Q: The target is a universal stress protein from Hyphomicrobiales: MQILAATDFSTRSYRALRRAGLLARACGAELSLVHVVDDDQPPDLVAIETREAERILAEQIAAMAELQSLRSRPMVIVGDPFDGILRTATAVQADLIVRGRTANSFCRMSSSGRQSSA

The starting binder is a nanobody, numbered sequentially along its chain: DVQLVESGGGSVQAGGSLRLSCAASGRTRSTNYMAWFRQAPGKEREFVVAINRYSGSTSYADSVKGRFTISVDNAKDTVYLQMNSLKPEDTAVYYCAAGLVFMDDDGSWDYWGLGTQVTVSS

Predicted complex (target, then binder):
């Protein structure tokens, strides 16, 4: 099972990353984390933001207790933010995309299939 | 789609140098990482090096660290591999790869070139 969590480095997305980590642990899933740098910008700014995003994402992963026992894959890609998340989900064959509230229901439902709500 | 064409392969004596090029064409902005893989006779294709074409961040296989250097020219959509201090063990077909994400196995890369032969004689 593959979970993709998208972050824009906001407080809300940081909480979503922690939740994604808890879900991955509970489901025995692999976790990929993506930040998309908007490519509608000057090339020099895109390069700077990509390097900064790589650093920030690594620091957040290192600081999150929820991720310490997981093999997580941090990724920074350049593209259109919405399309970039979808294309990344395809590339890693994600079963679930986390962007805030969406993740809370998928893992509980799909991992059980026939089970009543838990 | 993206097309990748490698060049610069050839024969060289041990201790020599070669510079490989991989020219990308097509929808190249759909790829974020470029890499080199190699396959020696009778062996599986193995990872050599990758670069995030936007940040310049690189990852090298241990066997080539300090000898090989990857670089990218985004204006030309071309990646280069400078190979120094070549050894007979570096003899292989070298493949250029491109993709949205980085993985050090060959199963996750979207586009591949046809390869260029590098032969290092002792």

A: All structures and effects on binding here are computed predictions, plausible perhaps, but not measured.

Q: In the first trial, N32R replaces a CDR1 asparagine that rests against target I77 and V78 and hydrogen-bonds to the V78 backbone. Does it weaken or strengthen the predicted association?

A: It weakens it, and no reliable pose is predicted. Arginine is probably too long to reproduce that close backbone contact.

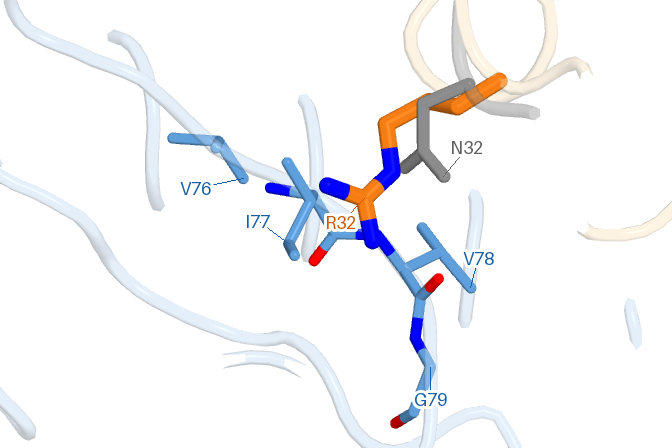
N32R is overlaid on the earlier pose near target V76, I77, V78 and G79, with the old side chain gray, the new one orange and target residues blue. The close-ups each come from a single predicted structure, whose polar contacts are dashed; only those that persist from model to model count as bonds in the text.

Q: Binder Y33 grazes target E54 and V76, while binder S57 hydrogen-bonds to E54. Does Y33L+S57R cost us anything in binding?

A: Yes, predicted binding is lost, and the placement becomes uncertain. Arginine could pair with the glutamate but may overshoot where serine fits; either substitution could be responsible.

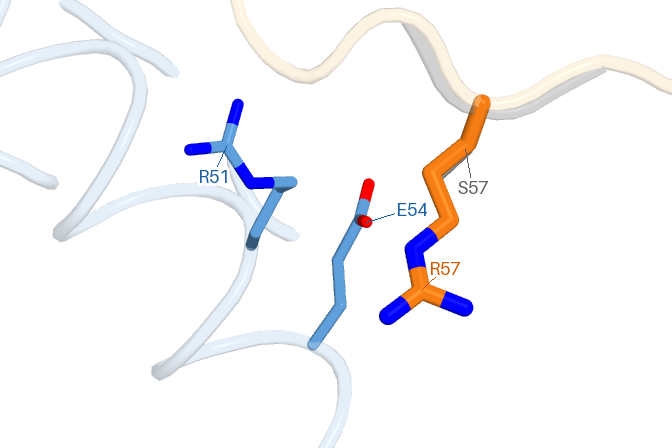
S57R is overlaid on the earlier pose beside target R51 and E54.

Q: Binder N32 meets target I77 and V78; in CDR3, V101 touches target M75 and A91, and M103 lies against target R73. Is binding worse or better with N32W+V101I+M103D?

A: Worse in the prediction, with no dependable pose. Tryptophan may crowd the target backbone, and aspartate gives up methionine's nonpolar surface, but their effects cannot be separated.

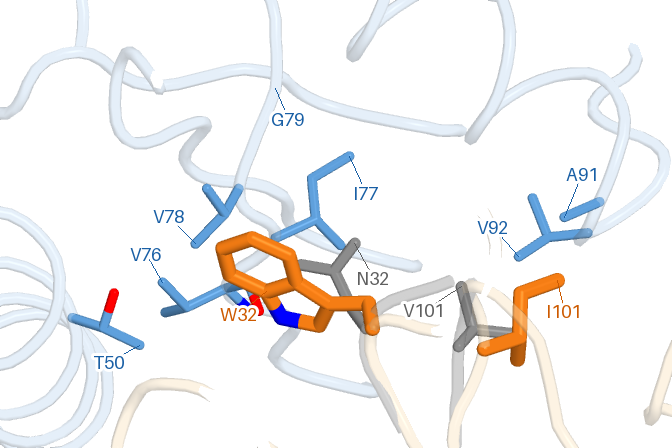
N32W and V101I are overlaid on the earlier pose near target I77, V78, A91 and V92.

Q: Binder N32 bonds to the target's V78 backbone, binder Y33 brushes target E54 and V76, and N52 in CDR2 hydrogen-bonds to E54. Does N32S+Y33K+N52D weaken or strengthen the association?

A: It is predicted to weaken it, leaving the pose unresolved. Aspartate may repel target E54, and serine may fall short of the backbone.

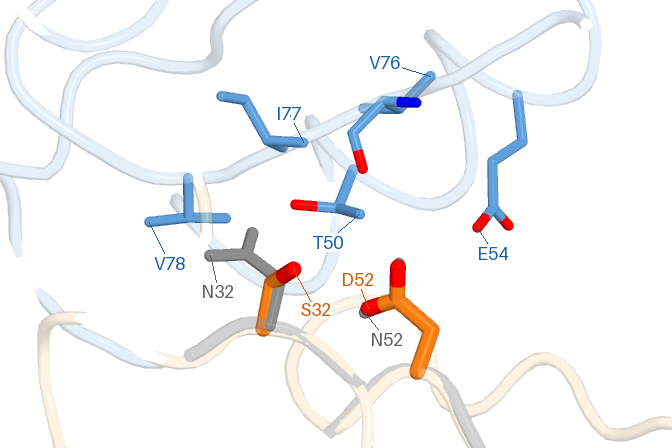
N32S and N52D are overlaid on the earlier pose near target T50, E54, I77 and V78.

Q: Does S57L alone, at the CDR2 serine that hydrogen-bonds to target E54, cost us anything?

A: Yes, modelled binding drops, with no clear placement. Leucine cannot make serine's side-chain hydrogen bond. Since the arginine variant also loses, this position may need something both small and polar.

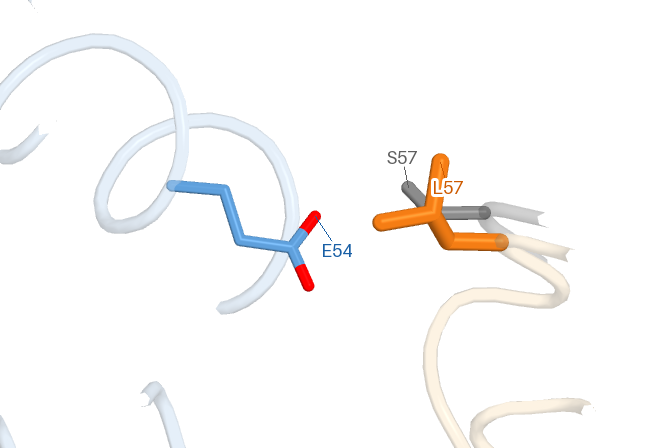
S57L is shown beside target E54.

Q: Is binding worse or better with N32F alone, replacing the asparagine against target I77 and V78?

A: Worse, as computed, and the pose is doubtful. Although those neighbours are hydrophobic, a phenyl ring apparently cannot stand in for a compact amide that bonds to the backbone. The starting design remains the running best.

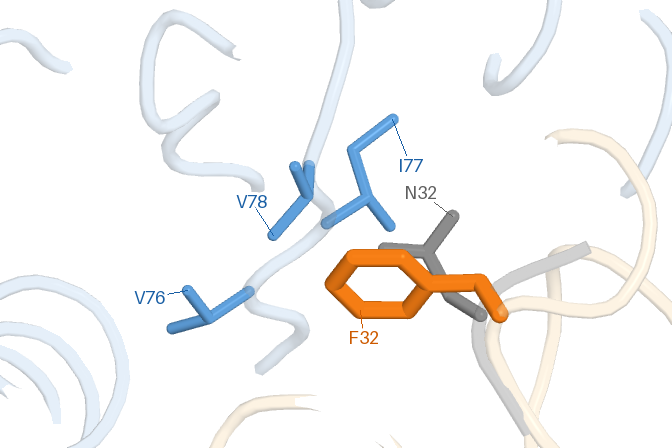
N32F is overlaid on the earlier pose near target V76, I77 and V78.

Q: S30 in CDR1 hydrogen-bonds through its backbone to target R87. Does S30D weaken or strengthen the association?

A: It strengthens the predicted association and joins the running best. D30 forms a salt bridge with R87, a likely source of the gain. Elsewhere, binder N32 adds a hydrogen bond to the target's V76 backbone but loses its packing against V78, and binder V101 reaches target V92.

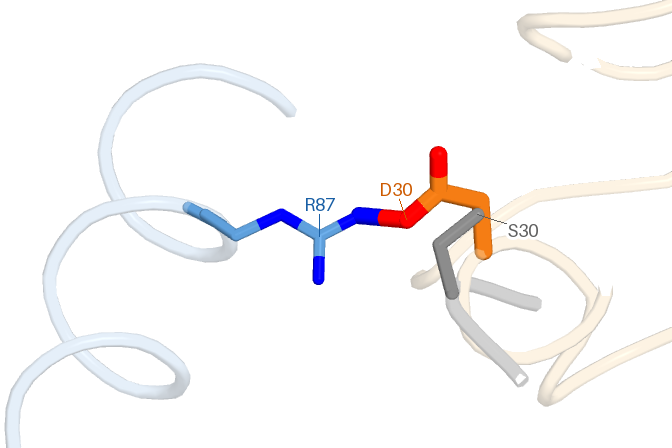
S30D is shown beside target R87.

Q: Binder Y33 now hydrogen-bonds to the target's V76 backbone, and L100 in CDR3 leans on target R87. Does Y33F+L100F cost us anything?

A: No, it gains predicted binding, and both substitutions carry forward. F100 spreads across target I77, G84 and R87, while F33 only skims V76 and I77. Binder N32, Y54 and V101 gain packing against target V78, V46 and I77, respectively. Binder N32 and N52 lose their bonds to the V76 backbone, and V101 leaves target V92. The broader ring at 100 plausibly outweighs those losses, though neither substitution is tested alone.

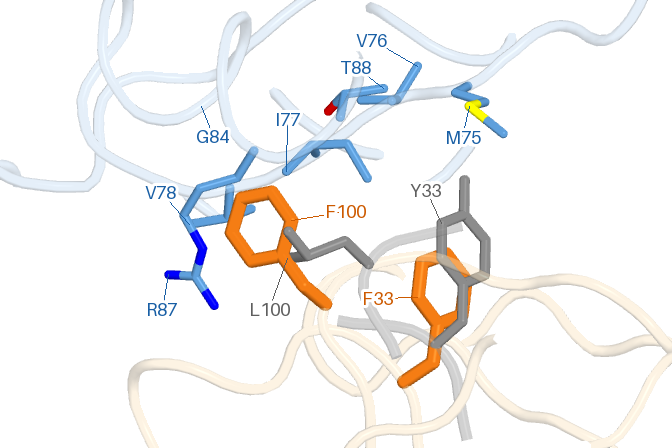
L100F and Y33F are shown with target V76, I77, G84 and R87.

Q: In CDR2, N52 lightly touches target T50, E54 and V76; Y54 covers target V46, T50 and V78; and S55 sits against target T50 and R51 while bonding to E54. Is binding worse or better with N52S+Y54F+S55I?

A: Far worse in the prediction, without a trustworthy pose. Isoleucine removes a hydroxyl partner of E54 and may crowd the target helix, though the other substitutions could contribute.

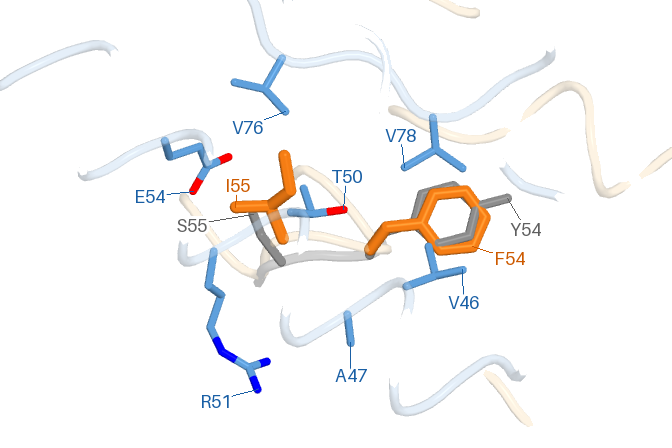
Y54F and S55I are overlaid on the earlier pose near target V46, T50, R51, E54 and V78.

Q: Binder D30 now only grazes target R87, binder Y54 and S55 line the helix around target T50, and binder F100 covers target I77, G84 and R87. Does D30F+Y54K+S55Y+F100Y weaken or strengthen the association?

A: It greatly weakens the modelled association, and the binder finds no settled position. Losing the ring at 54 and forcing one in at 55 could both spoil the fit against the helix.

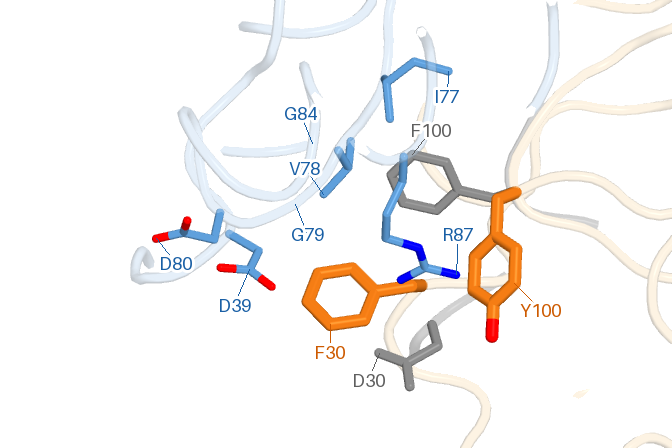
F100Y and D30F are overlaid on the earlier pose near target I77, D80, G84 and R87.

Q: Binder D30 and F100 both adjoin target R87, binder V101 contacts target I77, T88 and A91, and binder W109 has no lasting contact. Does D30R+F100L+V101I+W109F cost us anything?

A: Yes, a great deal of predicted binding, and the pose is unreliable. Arginine may repel R87, leucine offers less surface than phenylalanine, and isoleucine may overfill valine's space. No single cause is isolated.

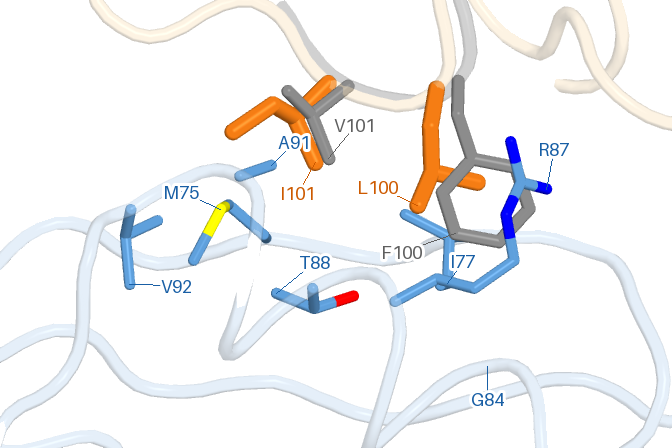
F100L and V101I are shown with target I77, G84, R87, T88 and A91.

Q: With binder D30 at the edge of target R87 and binder N32 bonded to the target's V78 backbone, is binding worse or better with D30Q+N32F?

A: Far worse, as modelled, with no convincing placement. N32F already loses on its own, making it the likelier cause.

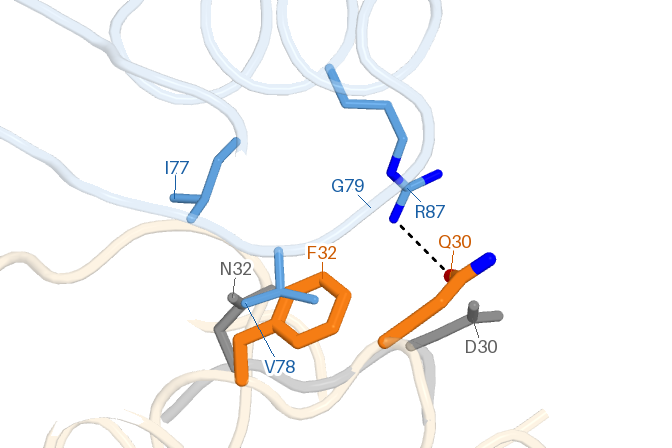
N32F and D30Q are shown with target I77, V78, G79 and R87.

Q: Binder M103 now rests on target V92, while binder R29 and D104 make no steady contact. Does R29K+M103L+D104E weaken or strengthen the association?

A: It strengthens the computed association and becomes the running best. L103 lies against target R73, while K29 and E104 still have no stable partner. Leucine may suit the hydrocarbon stretch of that arginine, but the gain belongs to the three together.

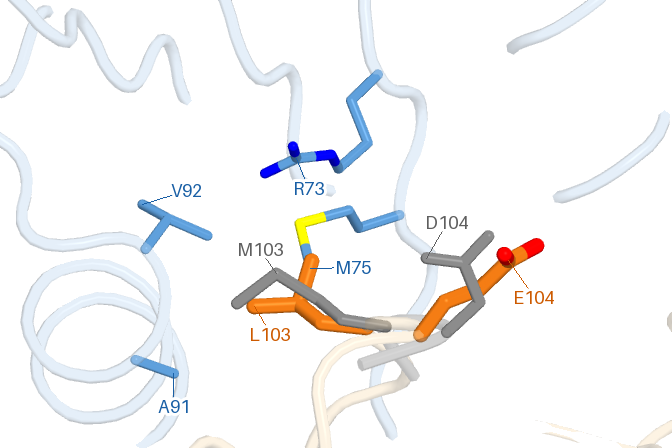
M103L and D104E are shown with target R73, M75, A91 and V92.

Q: Binder N32 bonds to target V78, binder N52 skims target E54, binder Y54 covers target V46, T50 and V78, and binder F100 spans target I77, G84 and R87. Does N32Q+N52Q+Y54G+F100H cost us anything?

A: Yes, predicted binding falls sharply, and no firm pose remains. Glycine removes a whole aromatic contact, histidine is more polar than phenylalanine, and the longer amides may be misplaced. Any of these could matter.

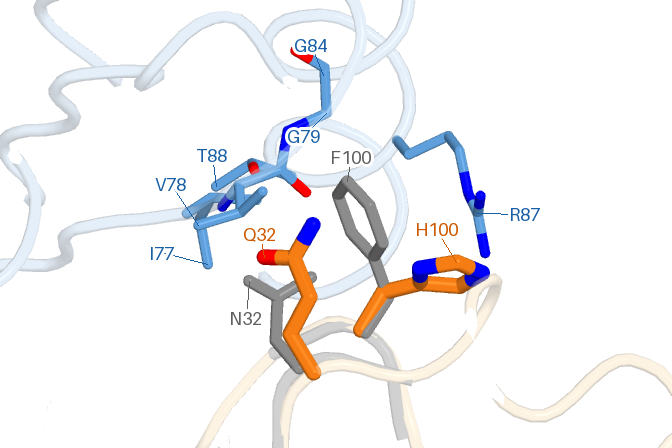
F100H and N32Q are overlaid on the earlier pose near target I77, V78, G84 and R87.

Q: Is binding worse or better with F100L+L103F, which changes the ring over target I77, G84 and R87 and the leucine against target R73?

A: Far worse in the prediction. L100 keeps I77 and R87 but misses G84, while F103 still meets R73. Binder V101 loses target I77 and T88, although binder N52 gains a bond to the target's V76 backbone. This suggests that the ring at 100 supports neighbouring CDR3 packing, though L103F may share the blame.

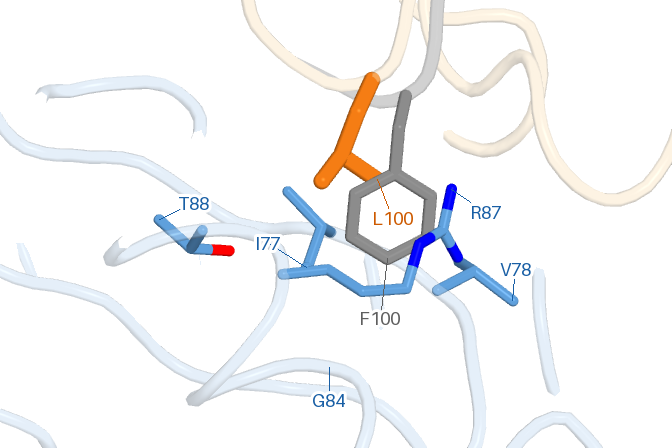
F100L is shown with target I77, V78, G84, R87 and T88.

Q: In the running best, binder D30 again forms a salt bridge with target R87, while binder T31, D106 and S108 have no regular contact. Does D30Q+T31I+D106S+S108A weaken or strengthen the association?

A: It strengthens it, by prediction, and all four are kept. None of the new residues touches the target consistently, and the salt bridge is gone, so the contacts do not explain the gain.

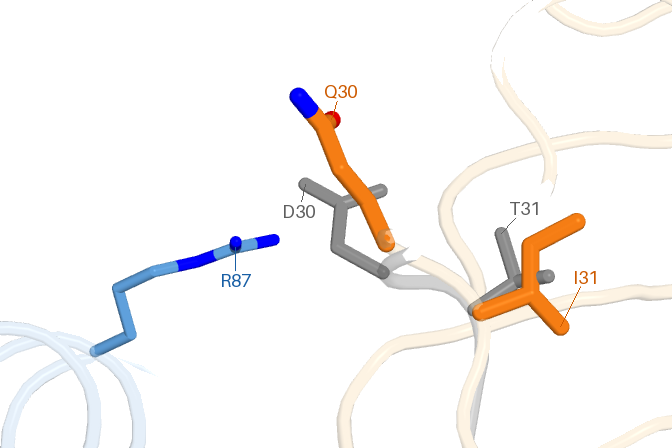
D30Q and T31I are shown near target R87.

Q: Binder N32 bonds to the target's V78 backbone, binder F33 brushes target V76 and I77, and binder N52 bonds to target E54. Does N32L+F33M+N52P cost us anything?

A: Yes, much of the expected binding is lost, and the pose is uncertain. Both hydrogen-bonding amides disappear, and proline may also distort CDR2. The running best stands.

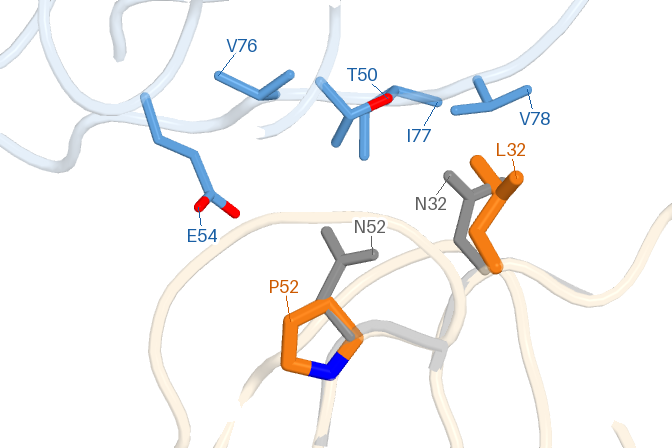
N32L and N52P are overlaid on the earlier pose near target T50, E54, V76, I77 and V78.

Q: Which design is best overall?

A: The one carrying R29K+S30Q+T31I+Y33F+L100F+M103L+D104E+D106S+S108A. It is predicted to bind far better than the start, with a confidently modelled interface.

Its sequence is: DVQLVESGGGSVQAGGSLRLSCAASGRTKQINFMAWFRQAPGKEREFVVAINRYSGSTSYADSVKGRFTISVDNAKDTVYLQMNSLKPEDTAVYYCAAGFVFLEDSGAWDYWGLGTQVTVSS

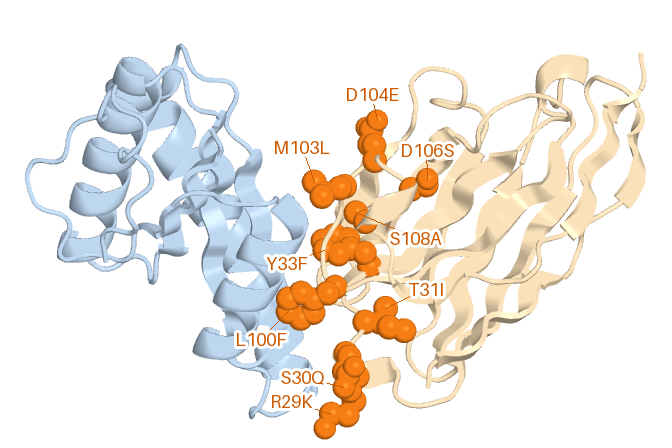
The final complex shows the target in pale blue and the binder in pale orange, with side chains that differ from the start as orange spheres.

Q: What does this target want from a binder?

A: The predictions favor compact polar residues beside well-fitted hydrophobic ones. In CDR1, that means asparagine at 32, bonded to the target strand at V78; every variant replacing it fares worse. In CDR2, they favor N52, S55 and S57 as small, neutral hydrogen-bond partners of target E54, with the ring of binder Y54 across target V46, T50 and V78.

In CDR3, they favor phenylalanine at 100 over target I77, G84 and R87, valine at 101 against target M75, I77, T88 and A91, and leucine at 103 along target R73. A salt bridge from binder position 30 appears useful but dispensable.

They argue against bulky side chains at binder 32, 55 and 57, a negative charge facing target E54, and removing the rings at binder 54 and 100, though much of that evidence comes from combined substitutions.